Researcher: The target is a metalloregulator ArsR/SmtB family transcription factor from Saprospirales.

Target sequence: MAYTTDSLQFLERATETLRAAAHPIRLSIIGLLAEEGPRTVKHIHESLDIQQPVASHHLRIMKDKGIVDVERDGQNSRYGLRDKRFAGLLEIMRELI

Starting antibody Fv, numbered sequentially along each chain: VH: QVQLVQSGAEVKKPGSSVKVSCKASGGSSLSYIISWVRQAPGQGLEWMGWININNGRKNYAQKFQGRVIITADESSNTAYMELNSLKSEDTAVYYCAKKILEDIKDGGFWVFKVTYIWGQGTMVTVSS VL: DIVLTQTPLSLPVSLGDQASISCRSSQSRLHRILGSSLHWYLQKPGQSPKLLIYKASNRESGVPDRFSGSGSGTDFTLKISRVEAEDLGVYFCSQYGISNELTFGAGTKLELK

Here is the predicted structure of the unmutated complex.
């Protein structure tokens, strides 16, 4: 199979995005943000019962690959899904497995 | 519109088995999941398990593990629930419920809508 | 496992009253992210459950606007603004789980005083 340069670039970006979502904590954050909308790191780590540095680490991974965005609101940073359709990853997996 | 039609009522003796069918027809859904739920007279709803009728994957509630067998015939779009070693407390209405998974637009984005539709129920009476 | 706790279990009303039914989902880390999977059903005698509300707050097609759902996370409420005779029956909350398991509240019987 021959790939074009554009096809290969898309597949590489898609792979990196999928890797950034592929973790139980990151999938849990995606689900939380899909339901509740943008939330602070404090809210996220308390809601998932994980330590704040752990939540920050996973949010950074997802932000770097465009799954979440951050918006500064005064002294607070709120993370939200860049696109609500990222929550569809969980729904698709529920059908497949 | 998806419809679920179940097999007719059954009267069984203790120690025997029952097999209830649920045929799905019509409509379009992205999900192939059919759940089985029972309701004893005057009581609440109790989940028994599910099957994916397309790939055969299944999951049973722990209470029924070892007594329930859920199967499917993909070609007829039919799920089956068999309950073995029947006791009088298994007297109940047995429902199938199909997961309905749809793409819908919400605020300019495509998202999934998840609901369930229910069959008419099958009364199973276990008496000596 | 999720446990759904409904209160009250019996709700006597007069026609025209407002009714309010609560459903509380037991807390676990993963189940809190599934709060939008909460459904409300009405079951009348001899009938299968009928969906009223999906995703905590969305009315199913054909459901009168006197029914409203609210809540998120672990605490959910169904309200009926003016109870009519056809609203009598048993109301169940339900939540589907991460692995497609279904959980049901014990039910709330809405009945005339």
């Amino acid at each position: 199979m021959a790939y074009t340069t554009d096809s290969l670039q898309f597949l590489e970006r898609a792979t990196e995005t999928l890797r950034a979502a592929a973790h139980p904590i990151r999938l849990s954050i995606i689900g939380l943000l899909a339901e509740e909308g943008p939330r602070t790191v404090k809210h996220i780590h308390e809601s998932l019962d994980i330590q704040q540095p752990v939540a920050s680490h996973h949010l950074r991974i997802m932000k770097d690959k465009g799954i979440v965005d951050v918006e500064r609101d005064g002294q607070n940073s709120r993370y939200g899904l860049r696109d609500k359709r990222f929550a569809g990853l969980l729904e698709i997996m529920r059908e497949l497995i | 519109q998806v419809q679920l039609v179940q097999s007719g009522a059954e009267v069984k003796k203790p120690g025997s088995s029952v097999k209830v069918s649920c045929k799905a027809s019509g409509g379009s859904s992205l999900s192939y999941i059919i759940s089985w739920v029972r309701q004893a007279p005057g009581q609440g709803l109790e989940w028994m398990g599910w099957i994916n009728i397309n790939n055969g994957r299944k999951n049973y509630a722990q209470k029924f593990q070892g007594r329930v067998i859920i199967t499917a015939d993909e070609s007829s779009n039919t799920a089956y629930m068999e309950l073995n070693s029947l006791k009088s407390e298994d007297t109940a209405v047995y429902y199938c419920a199909k997961k309905i998974l749809e793409d819908i637009k919400d605020g300019g984005f495509w998202v999934f809508k998840v609901t369930y539709i229910w069959g008419q129920g099958t009364m199973v009476t276990v008496s000596s | 496992d999720i446990v759904l706790t409904q209160t009250p279990l019996s709700l006597p009303v007069s026609l025209g009253d407002q009714a309010s039914i609560s459903c509380r989902s037991s807390q676990s880390r993963l189940h809190r992210i599934l709060g939008s999977s909460l459904h409300w059903y009405l079951q009348k005698p001899g009938q299968s459950p009928k969906l009223l509300i999906y995703k905590a707050s969305n009315r199913e097609s054909g459901v009168p606007d006197r029914f409203s759902g609210s809540g998120s996370g672990t605490d959910f409420t169904l309200k009926i603004s003016r109870v009519e005779a056809e609203d009598l029956g048993v109301y169940f909350c339900s939540q589907y789980g991460i692995s497609n398991e279904l959980t049901f509240g014990a039910g709330t019987k809405l009945e005339l005083k």

Modeller: Every structure and binding change here is computed from modelled interfaces, not measured.

Researcher: Were the binder to carry heavy-chain K99T, how would it fare against the starting sequence, our working design?

Modeller: Likely worse. The mutation replaces a long, positive side chain in CDR-H3 with a short, neutral one. Neither version has a reliable placement on the target, so contacts cannot explain the drop.

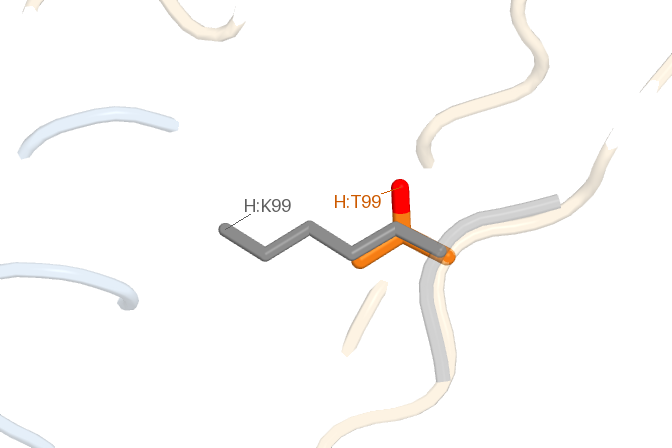
Heavy-chain K99T, with the old side chain gray and the new one orange; target residues, blue in these close-ups, are too distant to appear here. Each close-up shows one of several predicted models, with close polar atoms joined by dashes; the discussion ignores those that don't recur across predictions.

Researcher: Should I prioritize light-chain L34N?

Modeller: No particular reason to; predicted binding is about the same. This CDR-L1 position goes from hydrophobic to polar, and the binder still finds no dependable pose.

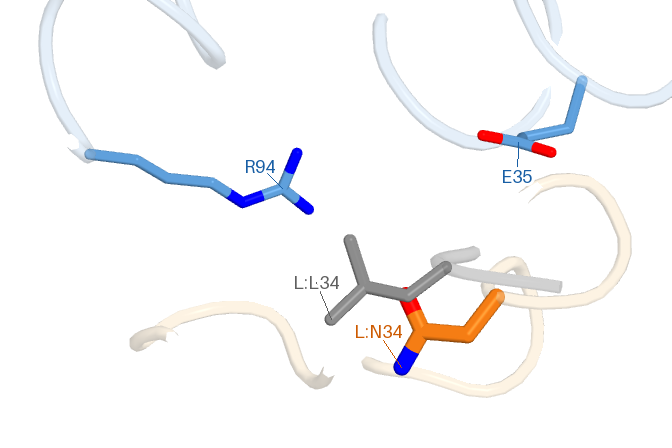
Light-chain L34N with target Glu35 and Arg94.

Researcher: Would heavy-chain V114F hurt the binder's grip?

Modeller: No, binding is expected to hold steady. Phenylalanine adds aromatic bulk to CDR-H3, but the docking is uncertain with either residue.

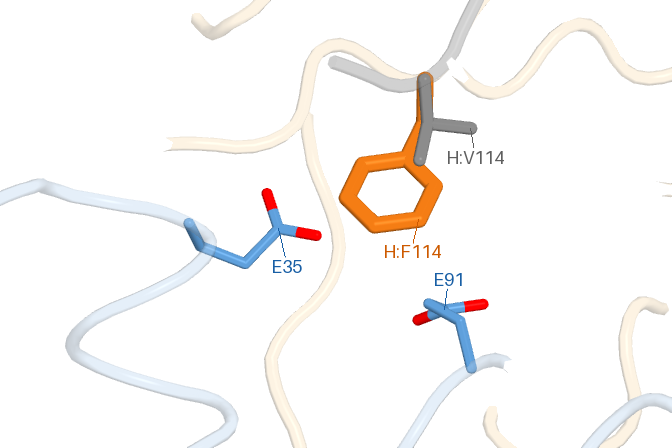
Heavy-chain V114F with target Glu35 and Glu91.

Researcher: Does light-chain L30R help or hurt?

Modeller: Neither, by prediction. Adding a positive charge at this CDR-L1 position leaves the pose unresolved, so I cannot assign it a partner.

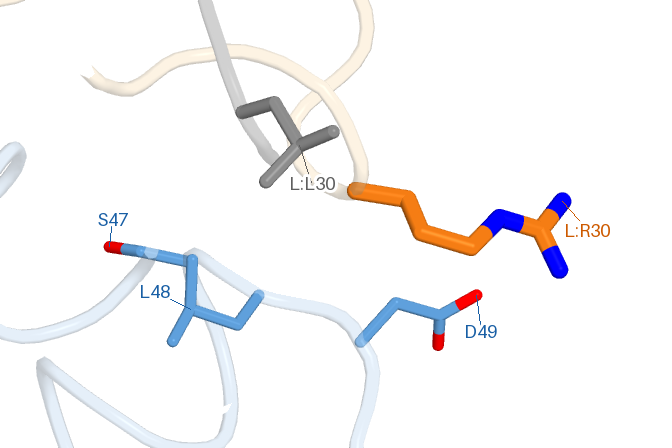
Light-chain L30R with target Ser47, Leu48 and Asp49.

Researcher: Do heavy-chain L30N and light-chain L30A together make a better or a worse binder?

Modeller: A worse one, as modelled. CDR-H1 and CDR-L1 each lose a leucine. With no trustworthy pose and both mutations arriving together, I cannot blame either one.

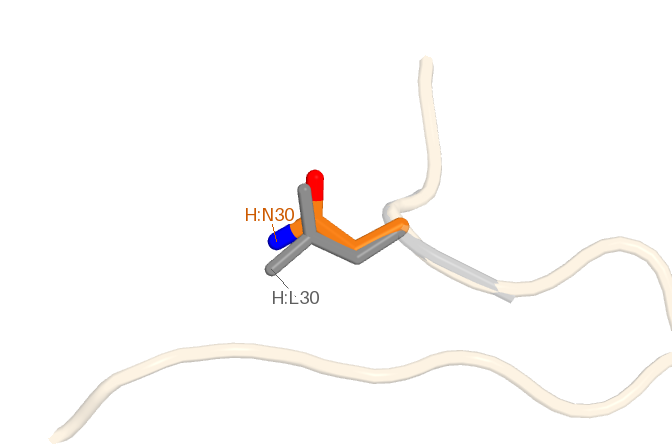
Heavy-chain L30N, with no target residue near enough to draw.

Researcher: How would a candidate with heavy-chain F109K and light-chain N100W fare?

Modeller: Likely worse than the working design. CDR-H3 trades an aromatic ring for a charge, while CDR-L3 gains a bulky ring. The placement stays uncertain and their effects cannot be separated, so we keep the starting sequence.

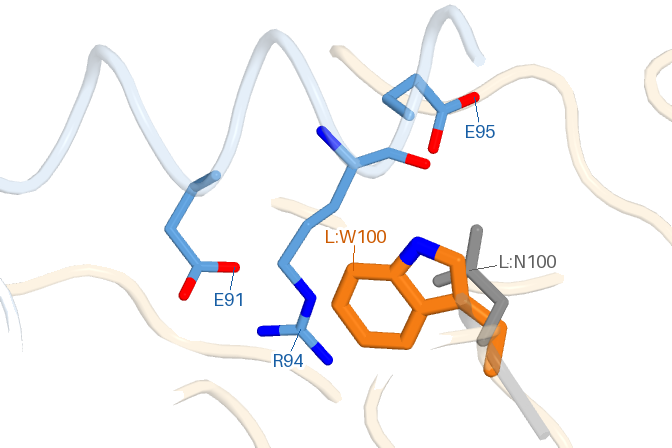
Light-chain N100W with target Glu91, Arg94 and Glu95.

Researcher: Is light-chain I33L worth prioritizing?

Modeller: Not especially; computed binding is essentially unchanged. The mutation reshapes a hydrophobic CDR-L1 side chain at the same size, without settling the binder onto the target.

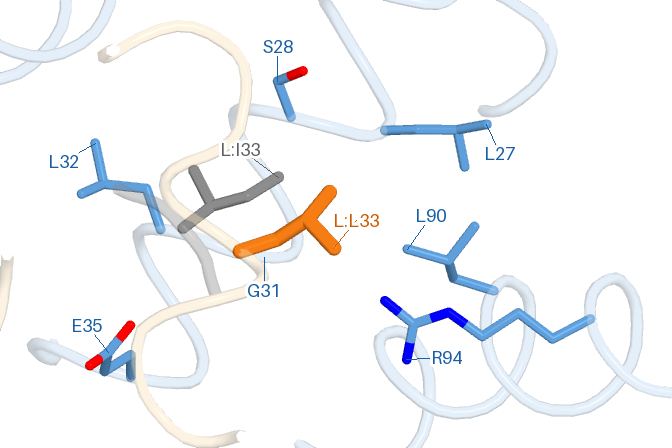
Light-chain I33L with target residues including Gly31, Leu32 and Glu35.

Researcher: Would light-chain L34I weaken the grip?

Modeller: No, the prediction stays level. Like asparagine at this position, isoleucine yields no convincing pose, and the working design stays as it is.

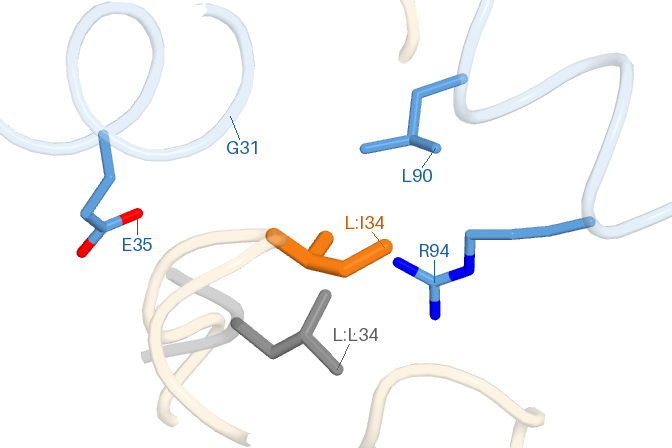
Light-chain L34I with target Gly31, Glu35, Leu90 and Arg94.

Researcher: Does light-chain Y96R help or hurt?

Modeller: It helps greatly in the prediction. With tyrosine at this CDR-L3 position the binder has no reliable pose. With arginine it has one, and light-chain Arg96 forms a salt bridge with Glu91 on the target's C-terminal helix. Target Arg94 carries a like charge close by, but I infer that pairing with the glutamate outweighs any repulsion. This candidate becomes the working design.

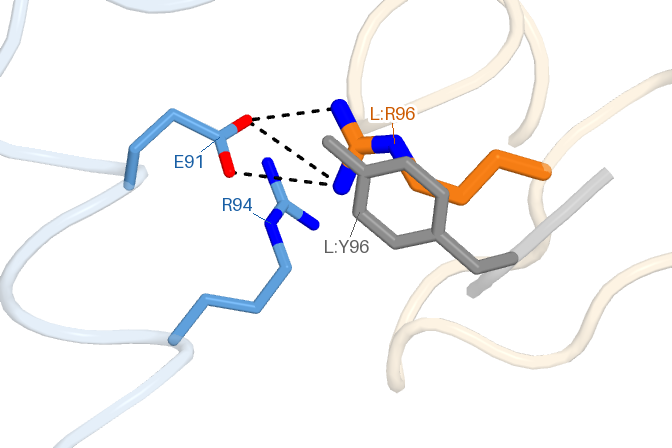
Light-chain Y96R with target Glu91 and Arg94.

Researcher: Do light-chain R96D and N100K together make it a better or a worse binder?

Modeller: A far worse one, by prediction. The defined pose disappears, along with the salt bridge to target Glu91 and the faint contact between light-chain Asn100 and target Arg94. Aspartate could repel Glu91 and lysine could repel Arg94, but this candidate does not separate those possibilities.

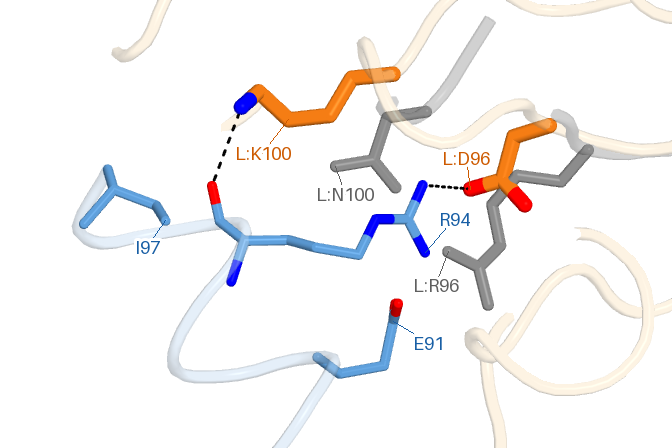
Light-chain R96D and N100K with target Glu91, Arg94 and Ile97.

Researcher: Were the binder to carry heavy-chain R57Y, how would it compare?

Modeller: Likely worse than the working design. Heavy-chain Arg57, in CDR-H2, packs against the target's last residue, Ile97, and hydrogen-bonds to its backbone. Tyrosine rests on target Leu96 instead, without that bond.

Elsewhere, the backbone of light-chain Ser37 gains a hydrogen bond to target Glu35, and heavy-chain Lys99 moves away from the like charge of target Arg94, but heavy-chain Val114 loses its packing on target Glu91. Arginine's flexible hydrogen-bond donor probably suits the end of the helix better, and we keep it.

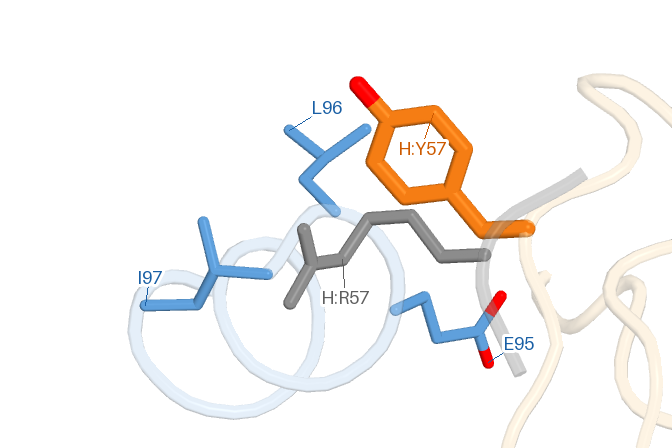
Heavy-chain R57Y with target Glu95, Leu96 and Ile97.

Researcher: Should I prioritize light-chain R96N?

Modeller: No, deprioritize it; predicted binding falls sharply. Asparagine makes no lasting target contact, so the salt bridge to Glu91 goes and the pose shifts. Heavy-chain Ile33 comes off target Glu95, and heavy-chain Asp103 loses its packing and salt bridge with target Lys84.

Heavy-chain Asn55 gains a hydrogen bond to the backbone of target Leu96, and light-chain Ile33 meets target Gly31, but these apparently do not compensate. Since this is a single mutation, it suggests that arginine's reach and charge anchor the wider interface.

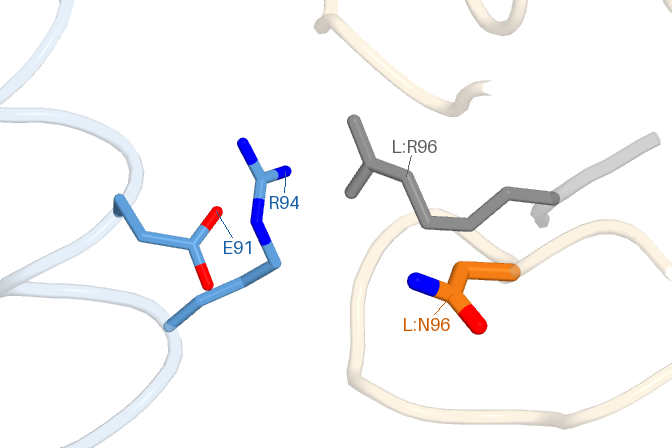
Light-chain R96N with target Glu91 and Arg94.

Researcher: Would light-chain G35R with R96S hurt the grip?

Modeller: Yes, the pair is expected to weaken binding severely. In the working design, light-chain Gly35 in CDR-L1 only grazes target Arg94, while light-chain Arg96 pairs with target Glu91. The candidate has no dependable pose. An arginine in CDR-L1 evidently does not rescue the loss of the one in CDR-L3, though its own effect is unknown.

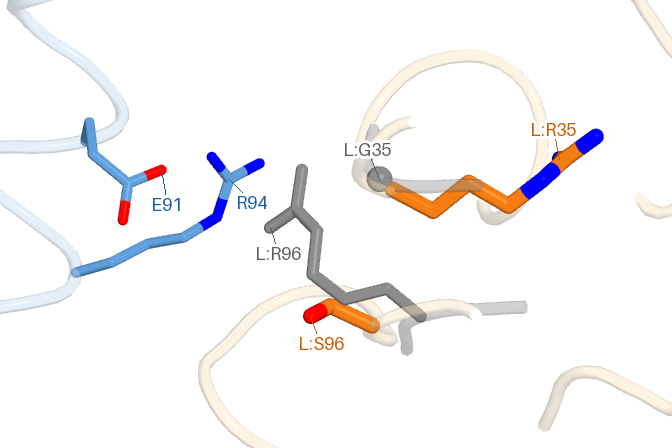
Light-chain G35R and R96S with target Glu91 and Arg94.

Researcher: Does heavy-chain G108N help or hurt?

Modeller: It helps, as modelled. The CDR-H3 glycine makes no consistent target contact, whereas asparagine packs against Glu71, on a target strand, and hydrogen-bonds to it. An amide is a natural donor to a carboxylate, and it plausibly gives the loop a foothold away from the C-terminal helix. The working design now includes G108N.

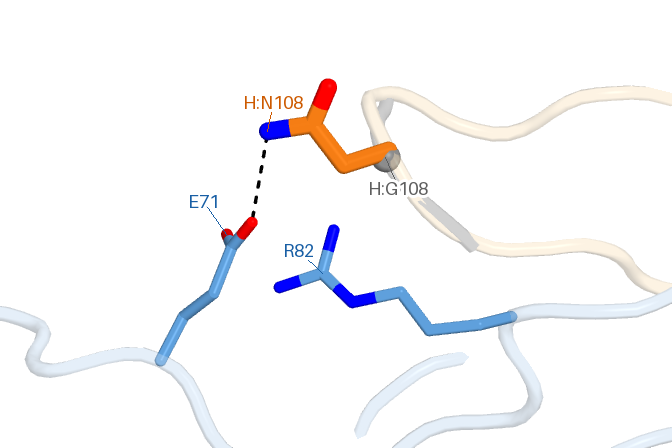
Heavy-chain G108N with target Glu71 and Arg82.

Researcher: Does heavy-chain D103Y make a better or a worse binder?

Modeller: A better one, in the prediction. Heavy-chain Asp103, in CDR-H3, packs on target Lys84 and forms a salt bridge with it. Tyrosine gives up the charge pair and keeps the packing. The contacts alone do not explain the gain, though a broad ring may cover the lysine's hydrocarbon stem better, and exposed salt bridges often contribute little. We carry D103Y forward.

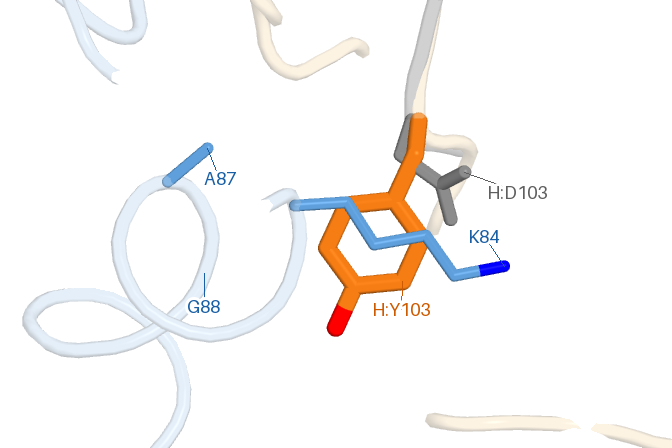
Heavy-chain D103Y with target Lys84, Ala87 and Gly88.

Researcher: How would heavy-chain Y103Q fare against that working design?

Modeller: Likely worse. Glutamine still packs on target Lys84, but heavy-chain Phe112 loses its packing against target Ala34. With both aspartate and glutamine behind tyrosine, I infer that this position favors a large aromatic surface over a smaller polar group. Tyrosine stays.

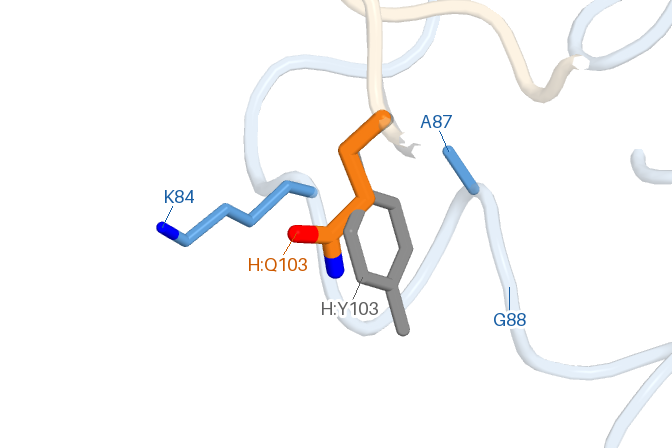
Heavy-chain Y103Q with target Lys84, Ala87 and Gly88.

Researcher: Should heavy-chain S28T be a priority?

Modeller: There is no particular reason; predicted binding is comparable. Neither serine nor threonine holds a contact with the target from this CDR-H1 position, so the extra methyl group seems to have nothing to act on. We keep serine.

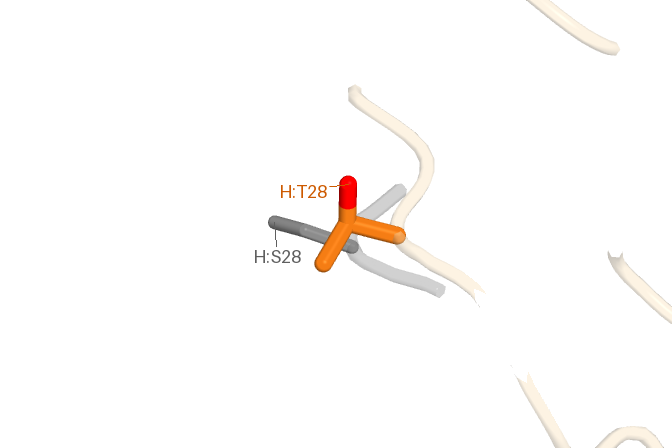
Heavy-chain S28T, with no target residue near enough to draw.

Researcher: Would heavy-chain V111S with F112G hurt the grip?

Modeller: No, they are predicted to improve it. In CDR-H3, Ser111 packs on target Ala34 as valine does. Gly112 gives up phenylalanine's packing on target Ala34, Gly88 and Glu91, but keeps the backbone-to-backbone hydrogen bond with Ala34.

The neighboring contacts rearrange. Heavy-chain Tyr103 now also lies against target Ala87 and Gly88, and heavy-chain Phe109 trades target Leu81 for Val70. Heavy-chain Trp110 loses its packing on target Arg82 and its hydrogen bond to that residue's backbone. Less bulk may let the loop fit better, with tyrosine taking over some vacated surface, but neither mutation can be credited alone. Both enter the working design.

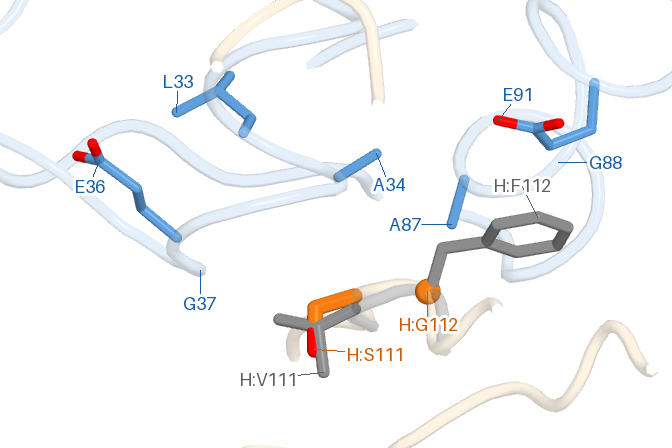
Heavy-chain V111S and F112G with target residues including Ala34, Ala87, Gly88 and Glu91.

Researcher: Which design is best overall?

Modeller: That last candidate, which carries light-chain Y96R and heavy-chain D103Y, G108N, V111S and F112G. It has a confidently modelled interface and is predicted to bind far better than the starting design.

Its sequence is: VH: QVQLVQSGAEVKKPGSSVKVSCKASGGSSLSYIISWVRQAPGQGLEWMGWININNGRKNYAQKFQGRVIITADESSNTAYMELNSLKSEDTAVYYCAKKILEYIKDGNFWSGKVTYIWGQGTMVTVSS VL: DIVLTQTPLSLPVSLGDQASISCRSSQSRLHRILGSSLHWYLQKPGQSPKLLIYKASNRESGVPDRFSGSGSGTDFTLKISRVEAEDLGVYFCSQRGISNELTFGAGTKLELK

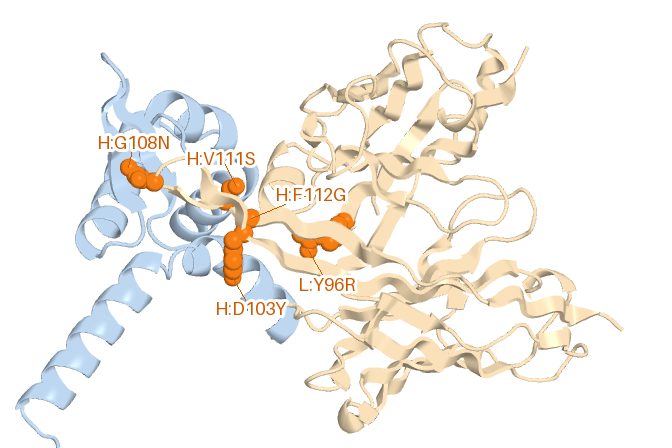
The whole final complex, with the target pale blue, the binder pale orange and side chains that differ from the start as orange spheres.

Researcher: What does this target want from a binder?

Modeller: Above all, the predictions favor a long, positive side chain at light-chain 96, paired with target Glu91. Heavy-chain Lys99 adds salt bridges to target Glu91 and Glu95 in the final model. At the end of that helix they favor hydrogen-bond donors: heavy-chain Asn52 and Asn55 meet the backbone of target Glu95, and heavy-chain Arg57 now meets that of target Leu96.

Along the rest of CDR-H3, they favor an aromatic ring at heavy-chain 103 over target Lys84, Ala87 and Gly88, and an amide at heavy-chain 108 for target Glu71. Heavy-chain Phe109 lies across the target's strands, and heavy-chain Trp110 bonds backbone to backbone with target Leu81, though neither was varied alone. Small residues at heavy-chain 111 and 112 are favored as a pair beside target Ala34. At the edge, light-chain Ser37 and Lys55 hydrogen-bond with target Glu35.

The predictions argue against replacing light-chain Arg96 with a neutral or acidic residue, and against threonine at heavy-chain 99, tyrosine at heavy-chain 57, and aspartate or glutamine at heavy-chain 103. The neutral CDR-L1 results all come from uncertain poses, so they say little about what that loop tolerates once the binder is seated.